Editing an antibody Fv against a bacterial DUF1508 domain-containing protein

The target sequence was: MENPKFELYKSSANSQYYFRLKAVNGKITLSSEGYIAKQSCKDGIASVKQNAPDEQRFERRQNNGSYTFVLKARNGEIIGRSQSYTSPASRDTGIDSVKEDAPNATVDDLC

The starting heavy-chain and light-chain variable domains were: VH: QVQLVQSGPEVKKPGTSMKISCKASGFTFSDRVIQWVRQARGQRLEWIGWINPKSGETNYAQKFQERVTITRDMSTSTAYMELSSLRSEDTAVYYCAASGPSGSALAYWGQGTLVTVSS VL: DIQMTQSPSSLSASVGDRVTITCRASQSIDQYLNWYQQKPGRAPKLLIYAADILQSGVPSRFSGSGSGTDFTLTISSLQPEDFATYYCQQGFDAPLTFGQGTKLEIK

Predicted complex (target, then binder):
């Protein structure tokens, strides 16, 4: 069983750097926007680790039966997005997973 | 206000090359990847490649890899796409586009450049 | 290469109708699905990115949903200016690929 981890990678689609948080079961629970500089992406990971314990940083969203959430930094910037869930309950479980996993997750640099 | 202005239409003979410019304004040029796509009449959009203006790195679709060169000039905030060994099937409207805040989305588009390849 | 298939290829609808267009990817692309509107003789215009985020300046009658392989674009109350062709595009992996388009005609 792998520990929860951030994967840092560079996209072939646009040359930008991304991170994603994986739970122990391998599911992606949070994905980043693209960063043109690798260090900015690393700073984004640090921001997620800092903000994820705070329930007030999560914003729940809903559109046509799709349930999502975003994680925001203190300044209101979105620093991560969830996958789409089919119910509010499974979305809330996803929030709990990010809160539990992110602060202590390791970083796997796939670049 | 973000703007991408492309060079004007071209008429070319088979076997020659063409080069389109894409001048950017209204954003920091080094902050956005410039993507190139084309569209033949009645066809879907087709990706050609991108350039990262900060590093100069490029990535090309395999179909174009031996014939396309994408470059940029940081002093003029201009990207260029050159396609060599032109064929009649290269007749299309060519677009440059700047990536938006979310990665691979093509948020801002040039007006398009019609390239016609005919004998 | 990730193939993108749109449905339907064309449709006609009346002003005020709710219109739904679907897009299917040949493999999971997570949320990296974008929607564009293109009018004749014009460049495409980004409507929706990351599956469900509305681009700035786009009317709220447009919305998107989905993740993985199945995605939808919805226009909640069709307006005359919505006559156009709509494309989905995956931004998950190179080469970037587009759907074949859905031509929307207003009755």
């Amino acid at each position: 069983m792998e520990n929860p981890k951030f994967e840092l990678y560079k996209s072939s689609a646009n040359s930008q750097y991304y991170f994603r948080l994986k739970a122990v079961n391998g599911k992606i629970t949070l994905s980043s926007e693209g960063y043109i500089a690798k260090q900015s992406c690393k700073d984004g990971i640090a921001s997620v680790k800092q903000n994820a314990p705070d329930e007030q940083r999560f914003e729940r969203r809903q559109n046509n039966g799709s349930y999502t959430f975003v994680l925001k930094a203190r300044n209101g910037e979105i620093i991560g997005r969830s996958q789409s869930y089919t119910s509010p309950a499974s979305r809330d479980t996803g929030i709990d997973s990010v809160k539990e996993d992110a602060p202590n997750a390791t970083v796997d640099d796939l670049c | 206000q973000v703007q991408l202005v492309q060079s004007g239409p071209e008429v070319k003979k088979p076997g020659t090359s063409m080069k389109i410019s894409c001048k950017a304004s209204g954003f920091t040029f080094s902050d956005r990847v410039i993507q190139w796509v084309r569209q033949a009449r009645g066809q879907r959009l087709e990706w050609i490649g991108w350039i990262n203006p900060k590093s100069g790195e490029t990535n090309y679709a395999q179909k174009f890899q031996e014939r396309v060169t994408i470059t940029r000039d940081m002093s003029t905030s201009t990207a260029y796409m050159e396609l060599s060994s032109l064929r009649s099937e290269d007749t299309a409207v060519y677009y440059c586009a700047a990536s938006g805040p979310s990665g691979s989305a093509l948020a801002y588009w040039g007006q398009g450049t019609l390239v016609t390849v005919s004998s | 290469d990730i193939q993108m298939t749109q449905s339907p290829s064309s449709l006609s609808a009346s002003v005020g109708d709710r219109v739904t267009i679907t897009c299917r990817a040949s493999q999971s692309i997570d949320q990296y699905l974008n929607w564009y509107q293109q009018k004749p003789g014009r460049a495409p215009k980004l409507l929706i990115y990351a599956a469900d985020i509305l681009q700035s300046g786009v009317p709220s009658r447009f919305s998107g949903s989905g993740s993985g392989t199945d995605f939808t674009l919805t226009i909640s109350s069709l307006q005359p200016e919505d006559f156009a062709t709509y494309y989905c595009q995956q931004g998950f992996d190179a080469p970037l690929t587009f759907g074949q388009g859905t031509k929307l005609e207003i009755k």

The site centred on a target loop, Ser12 to Asn14, and the strands flanking it, which carry Lys10, Ser15 and Tyr18. Both antibody chains met this loop, and the light chain also reached target Arg81. Residues are numbered sequentially along each chain, not by an antibody scheme. All structures and outcomes are model predictions, and experiments might show different effects on binding. Each step was made on, and compared with, the best design so far, called the working design.

Step 1 was heavy-chain Val33Tyr, in CDR-H1, where the valine packed against target Asn14. The variant ranked far worse and could not be placed reliably on the target. The space beside Asn14 was probably too small for an aromatic ring.

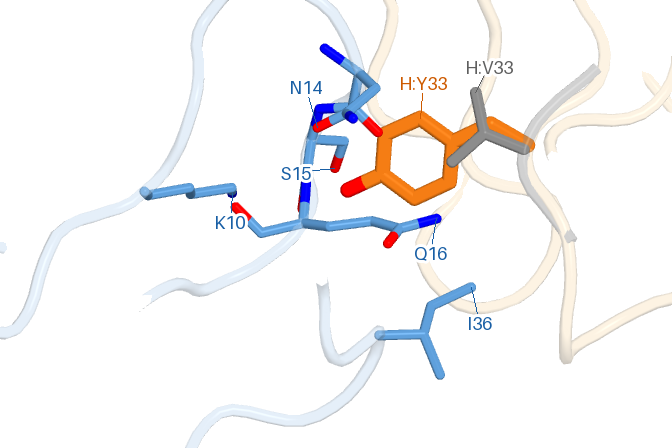
Heavy-chain Val33Tyr laid onto the earlier pose near target Asn14 and Ser15, with the old side chain gray, the new one orange and target residues blue. These views use one predicted model apiece and draw its polar contacts as dashes; some don't hold up in repeat predictions, and the text doesn't count them.

Step 2 combined heavy-chain Val33Thr, again beside target Asn14, with light-chain Ala50Gly in CDR-L2, where the alanine grazed target Arg81. The pair ranked better and became the working design. The threonine kept the packing and added a hydrogen bond to the Asn14 backbone, while the glycine backbone bonded to Arg81; light-chain Ser67 stopped packing on target Ser84. Threonine offers a hydroxyl on a valine-like shape, which plausibly suited this polar loop, but either edit could have supplied the gain.

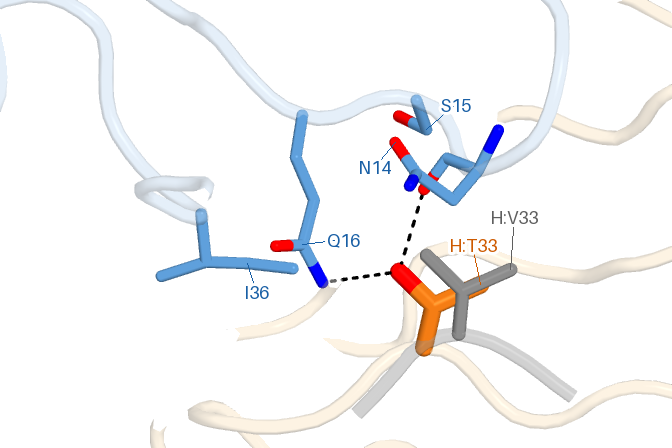
Heavy-chain Val33Thr with target Asn14, Ser15, Gln16 and Ile36.

In step 3, heavy-chain Thr33Phe replaced that partner of target Asn14, and light-chain Gly91Pro replaced a CDR-L3 glycine lying just against target Ala13. The variant came out far behind in the prediction, with no dependable binding mode. The ring may have crowded Asn14, as tyrosine seemed to, though proline could also have distorted CDR-L3.

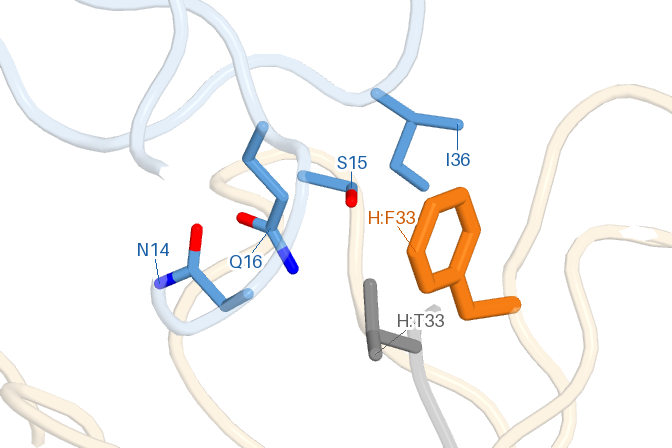
Heavy-chain Thr33Phe with target Asn14, Ser15, Gln16 and Ile36.

Step 4 paired heavy-chain Gly103Arg in CDR-H3 with light-chain Gln31Gly in CDR-L1. The old glycine bonded to target Asn14 through its backbone, and the glutamine brushed target Arg81, Ser82 and Gln83. The edits were predicted to be deleterious. The new arginine lay close to Arg81, the new glycine made no steady contact, and light-chain Gly50 lost its bond to Arg81. Repulsion between the arginines was one likely cost.

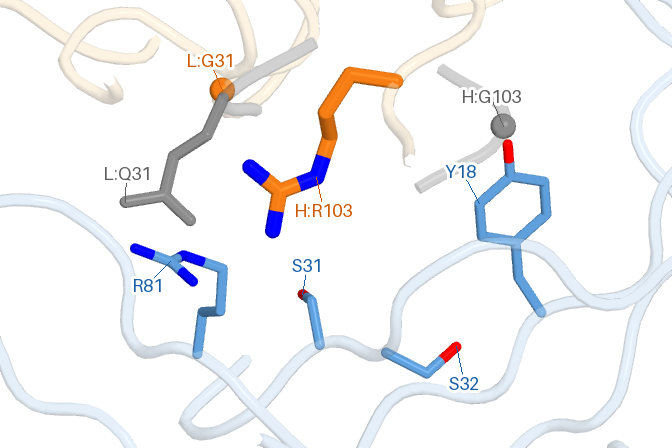
Heavy-chain Gly103Arg and light-chain Gln31Gly near target Tyr18 and Arg81, with the old binder laid onto the new pose.

Step 5 was light-chain Tyr32Phe, which removed the hydroxyl from a CDR-L1 ring packed against target Tyr18. This was predicted to be beneficial and was carried forward. Phenylalanine packed on the same residue, so the contacts did not explain the gain. Possibly the hydroxyl had been partly buried without a partner.

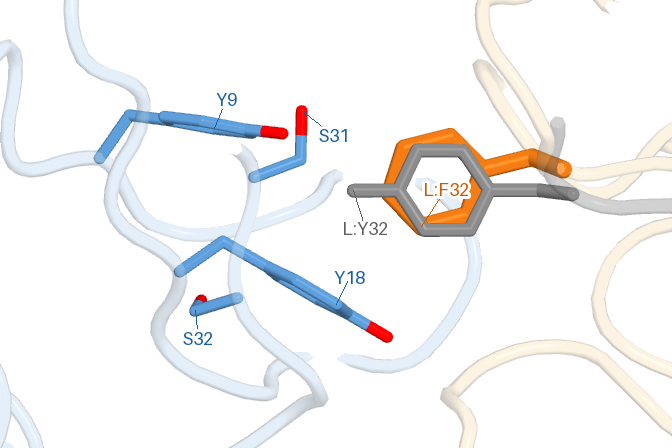
Light-chain Tyr32Phe with target Tyr9, Tyr18, Ser31 and Ser32.

Step 6, light-chain Gly50Ala, restored the original residue where glycine had bonded through its backbone to target Arg81. It ranked worse. Alanine made no steady contact, and heavy-chain Gly103 also lost a backbone bond to target Tyr18. Even a methyl group apparently hindered the approach to Arg81. This lone reversal suggested that the glycine had contributed in step 2.

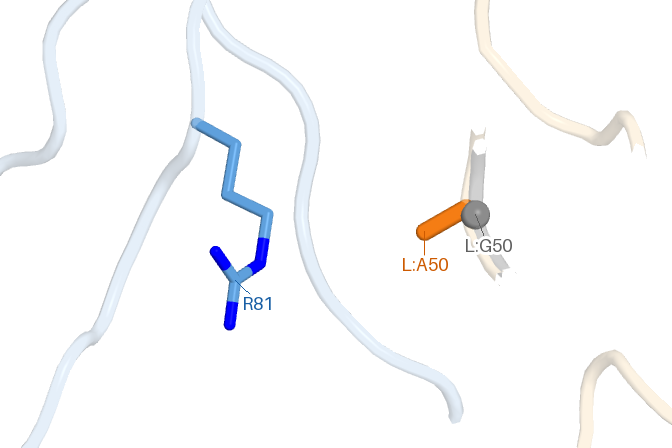
Light-chain Gly50Ala beside target Arg81.

Step 7 made heavy-chain Glu57Trp in CDR-H2 and light-chain Ala94Ile in CDR-L3. The glutamate formed a salt bridge with target Lys10, and the alanine packed on target Ser12 and bonded to it through its backbone. The variant ranked far worse, and its position on the target was uncertain. Losing the charge pair, adding bulk beside Ser12, or both may have been responsible.

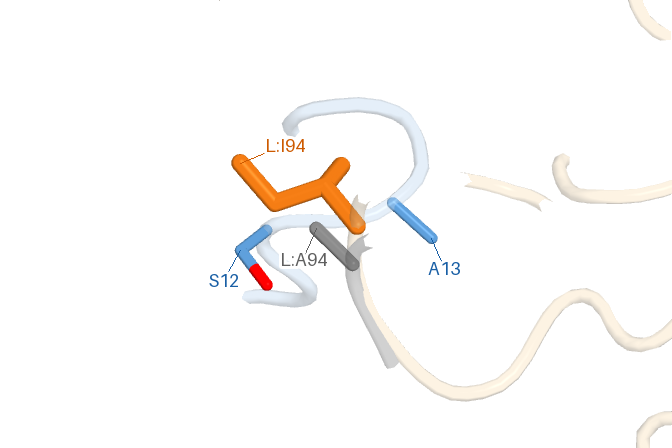
Light-chain Ala94Ile with target Ser12 and Ala13.

Step 8 joined heavy-chain Gln35Glu, in CDR-H1, to heavy-chain Gly103Arg. The glutamine hydrogen-bonded to the backbone of target Ala13, and the glycine backbone to target Asn14 and Tyr18. The prediction put this pair far behind. Glutamate barely reached the loop, and light-chain Gln31 lost a bond to the target Ser82 backbone. Arginine kept the Tyr18 bond and gained one to the target Ser32 backbone, but again approached Arg81. Charge repulsion may have combined with the loss of glutamine's amide, which can donate a hydrogen bond where a carboxylate cannot.

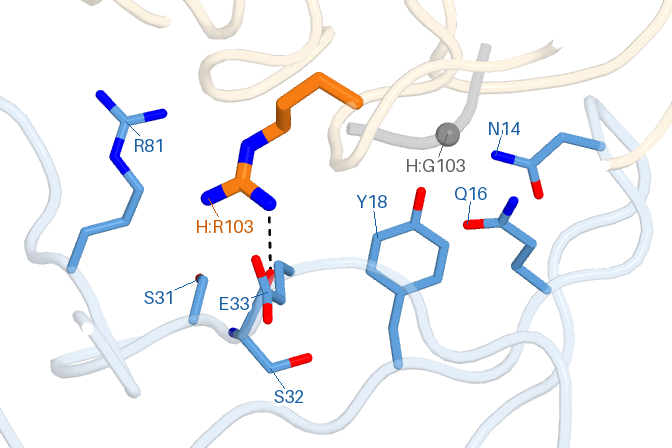
Heavy-chain Gly103Arg with target Asn14, Tyr18, Ser32 and Arg81.

In step 9, heavy-chain Thr33Ser shortened the residue that packed on target Asn14 and bonded to its backbone and to target Ser15. Light-chain Ile53Tyr enlarged a CDR-L2 side chain resting on target Arg81. Together they ranked worse. Tyrosine packed on target Val70 and Arg81, but serine made only glancing contacts, and hydrogen bonds from heavy-chain Gly103 and light-chain Ser67 were lost. Threonine's methyl may have held its hydroxyl in place, although the tyrosine could have shared the blame.

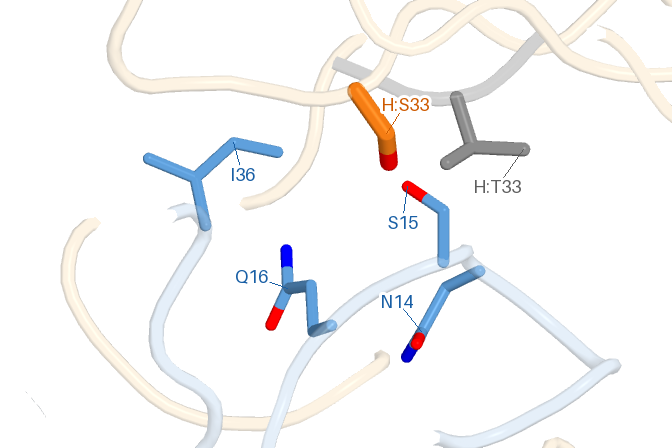
Heavy-chain Thr33Ser with target Asn14, Ser15, Gln16 and Ile36.

Step 10 combined heavy-chain Gln35Glu with heavy-chain Gly103Ser, changing the residues bonded to the target Ala13 backbone and to target Asn14 and Tyr18, respectively. The combination was predicted to be strongly deleterious. Glutamate merely packed on Asn14, and the serine backbone bonded to target Gln16 instead. Heavy-chain Asn52 gained packing on target Ile36, while light-chain Gln31 and Ser67 lost hydrogen bonds. With no arginine added, suspicion fell more heavily on the glutamate, though the heavy chain may also have needed glycine at 103.

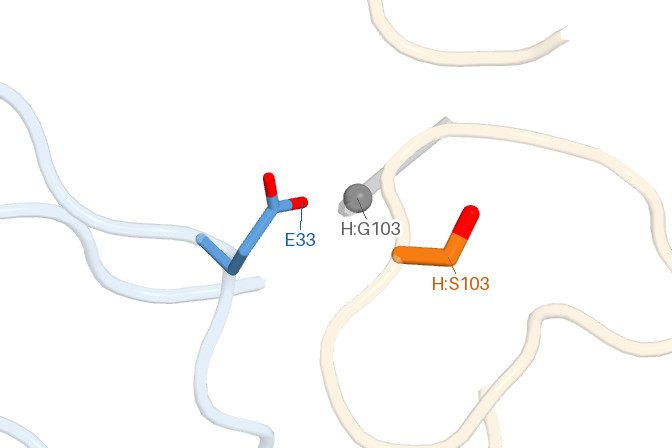
Heavy-chain Gly103Ser near target Glu33, with the old binder laid onto the new pose.

Step 11 made light-chain Gln31Met and Phe32Leu. The glutamine bonded to the backbone of target Ser82, and the phenylalanine packed on target Tyr18. The variant came out behind in the prediction. Methionine packed on target Gln83 and Ser84 without the hydrogen bond, and leucine had no steady partner. The new packing apparently did not repay the loss of a polar bond and an aromatic contact.

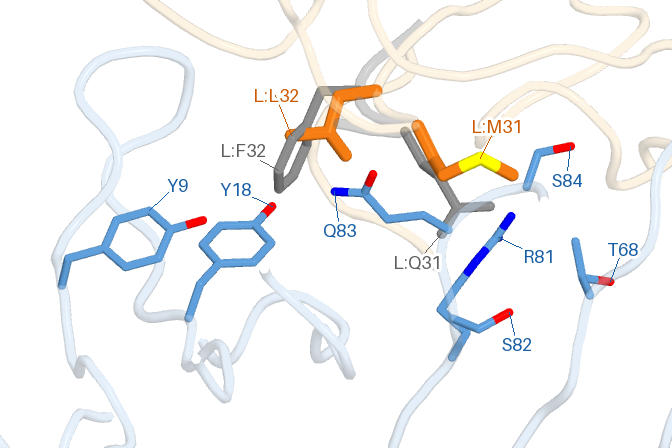
Light-chain Gln31Met and Phe32Leu with target Tyr18, Ser82, Gln83 and Ser84.

Step 12 was light-chain Ile53Gln, at the isoleucine lying against target Arg81. It was predicted to be about neutral, and isoleucine was retained. Glutamine kept the packing and added a hydrogen bond to target Arg61, while heavy-chain Gly103 lost its bond to target Tyr18. The changes may have offset each other, or the new bond may have added little in competition with water.

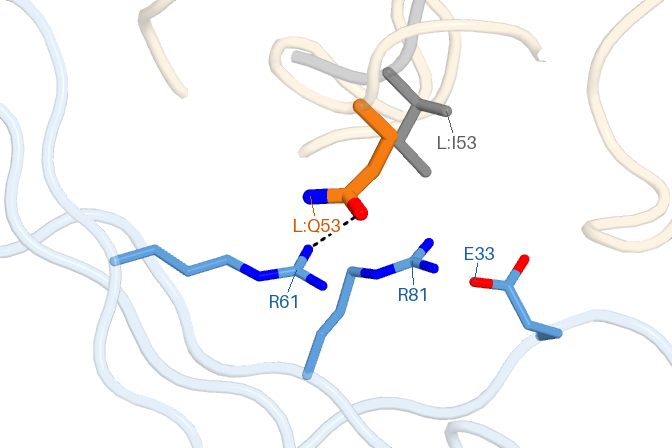
Light-chain Ile53Gln with target Glu33, Arg61 and Arg81.

Step 13 brought together heavy-chain Gln35Glu, at the partner of the target Ala13 backbone, and light-chain Gly91Ser, at a glycine skimming target Ser11 and Ala13. The result ranked far worse, with no credible arrangement of the complex. Both edits bordered Ala13, where a new charge or an added side chain could each have disturbed the fit.

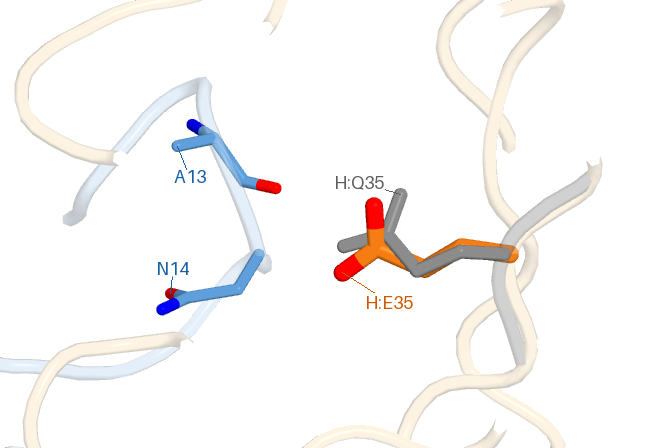
Heavy-chain Gln35Glu laid onto the earlier pose beside target Ala13 and Asn14.

In step 14, light-chain Asp30Asn neutralized a CDR-L1 residue in light contact with target Ile28 and Gln83. Light-chain Ala94Asn replaced the alanine that packed on and bonded to target Ser12. This pair came out far behind in the prediction and could not be positioned with confidence. Asparagine, like isoleucine earlier, may have been too large beside Ser12, but neither was tested alone.

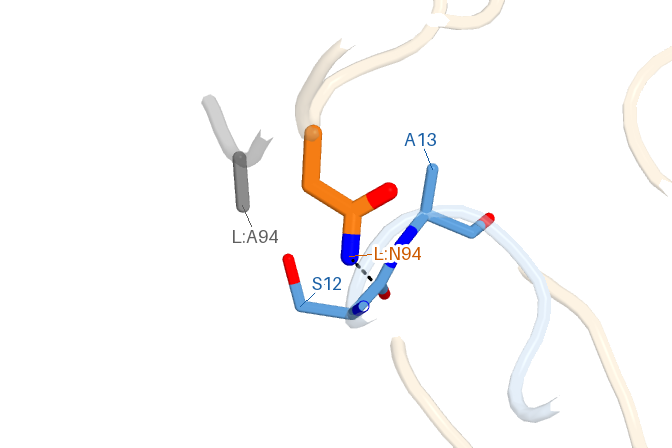
Light-chain Ala94Asn with target Ser12 and Ala13.

Step 15 paired heavy-chain Ser102Phe, at a CDR-H3 serine that grazed target Tyr18, with light-chain Gly91Val, next to target Ser11 and Ala13. The edits were predicted to be highly deleterious, and no reliable complex emerged. A branched side chain may have crowded Ala13, although the phenylalanine's effect could not be separated.

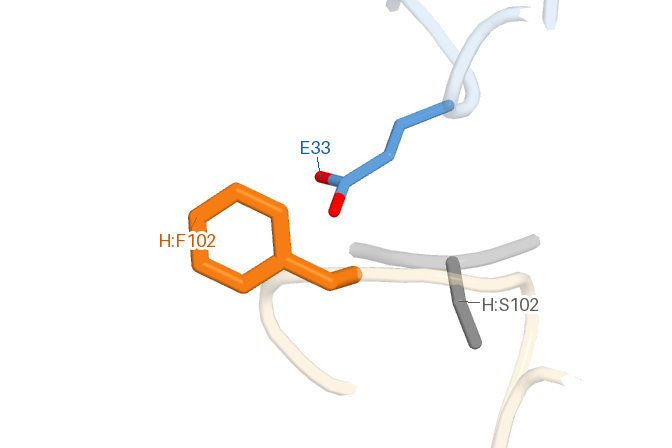
Heavy-chain Ser102Phe laid onto the earlier pose near target Glu33.

Step 16 made light-chain Asp30Tyr and Gly91Ile, whose old residues lightly touched target Ile28 and Gln83, and target Ser11 and Ala13, respectively. The variant ranked far worse and had no well-defined pose. Proline, serine, valine and isoleucine at light-chain 91 had all accompanied large predicted losses. That suggested little room for a side chain, although each had come with another edit.

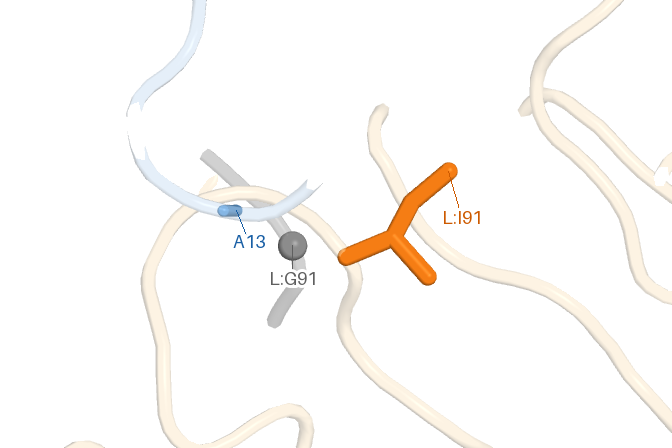
Light-chain Gly91Ile beside target Ala13.

Step 17 was heavy-chain Ser102Lys, replacing the serine that only brushed target Tyr18. It came out ahead in the prediction and became the working design. Lysine packed against target Glu33, while heavy-chain Gly103 lost its bond to Tyr18. The long, positive side chain probably suited this acidic neighbour, though no salt bridge appeared in this model.

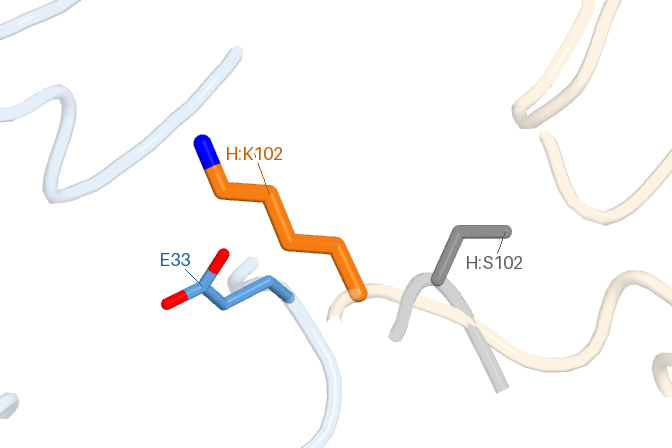
Heavy-chain Ser102Lys beside target Glu33.

Step 18 combined heavy-chain Ser30Ala, at a CDR-H1 position with no steady target contact, and heavy-chain Ser99Ile, at a CDR-H3 serine just touching target Gln16. The pair ranked better and was kept. Alanine still lacked a steady partner, whereas isoleucine packed on target Asn14 and Gln16. Heavy-chain Lys102 now formed a salt bridge with target Glu33 and a backbone-to-backbone bond with target Gly34. Isoleucine may have filled a gap and settled CDR-H3, though an indirect contribution from alanine was not excluded.

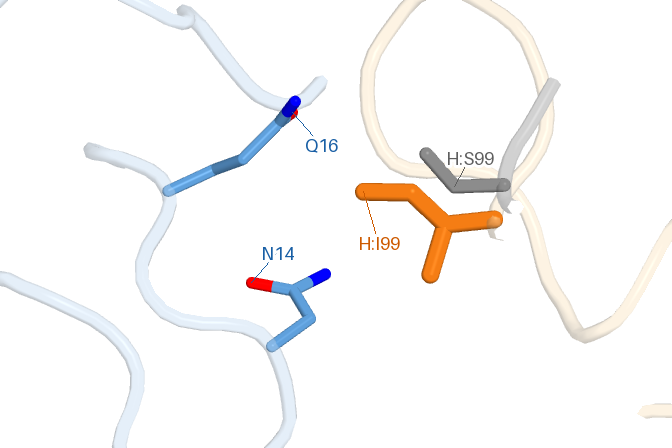
Heavy-chain Ser99Ile with target Asn14 and Gln16.

This design was the best overall, ranking far better than the start, with a confidently predicted interface. It carried heavy-chain Ser30Ala, Val33Thr, Ser99Ile and Ser102Lys, and light-chain Tyr32Phe and Ala50Gly.

Its sequences were: VH: QVQLVQSGPEVKKPGTSMKISCKASGFTFADRTIQWVRQARGQRLEWIGWINPKSGETNYAQKFQERVTITRDMSTSTAYMELSSLRSEDTAVYYCAAIGPKGSALAYWGQGTLVTVSS VL: DIQMTQSPSSLSASVGDRVTITCRASQSIDQFLNWYQQKPGRAPKLLIYGADILQSGVPSRFSGSGSGTDFTLTISSLQPEDFATYYCQQGFDAPLTFGQGTKLEIK

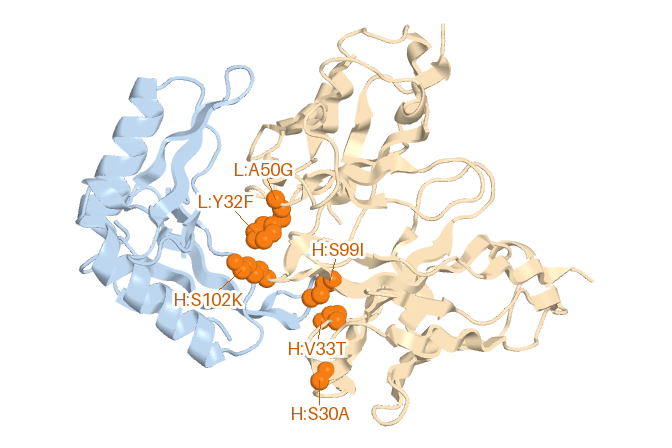
The whole final complex, with the target pale blue, the binder pale orange and side chains that differ from the start as orange spheres.

The predictions favored a close fit around the target's Ser12 to Asn14 loop, with hydrogen bonds to its backbone. Heavy-chain Thr33 and Gln35 supplied a compact hydroxyl side chain and a neutral amide, and heavy-chain Ile99 added hydrophobic packing. Light-chain Gly91 and Ala94 appeared to need to stay small. Heavy-chain Trp50, Asn52 and Asn59 and light-chain Asp93 and Leu96 completed this part of the interface but were never varied.

Around that core, the predictions favored phenylalanine at light-chain 32 against target Tyr18, glycine at light-chain 50 near target Arg81, and lysine at heavy-chain 102 facing target Glu33. Light-chain 53 accepted isoleucine or glutamine. Acidic heavy-chain Glu57 and light-chain Asp52 remained paired with target Lys10 and Arg81. The clearest things to avoid were an aromatic ring at heavy-chain 33 and even a small side chain at light-chain 50. On the weaker evidence of paired edits, the predictions also disfavored a negative charge at heavy-chain 35, added bulk at light-chain 91 or 94, and replacing heavy-chain Gly103, whether with serine or with an arginine near target Arg81.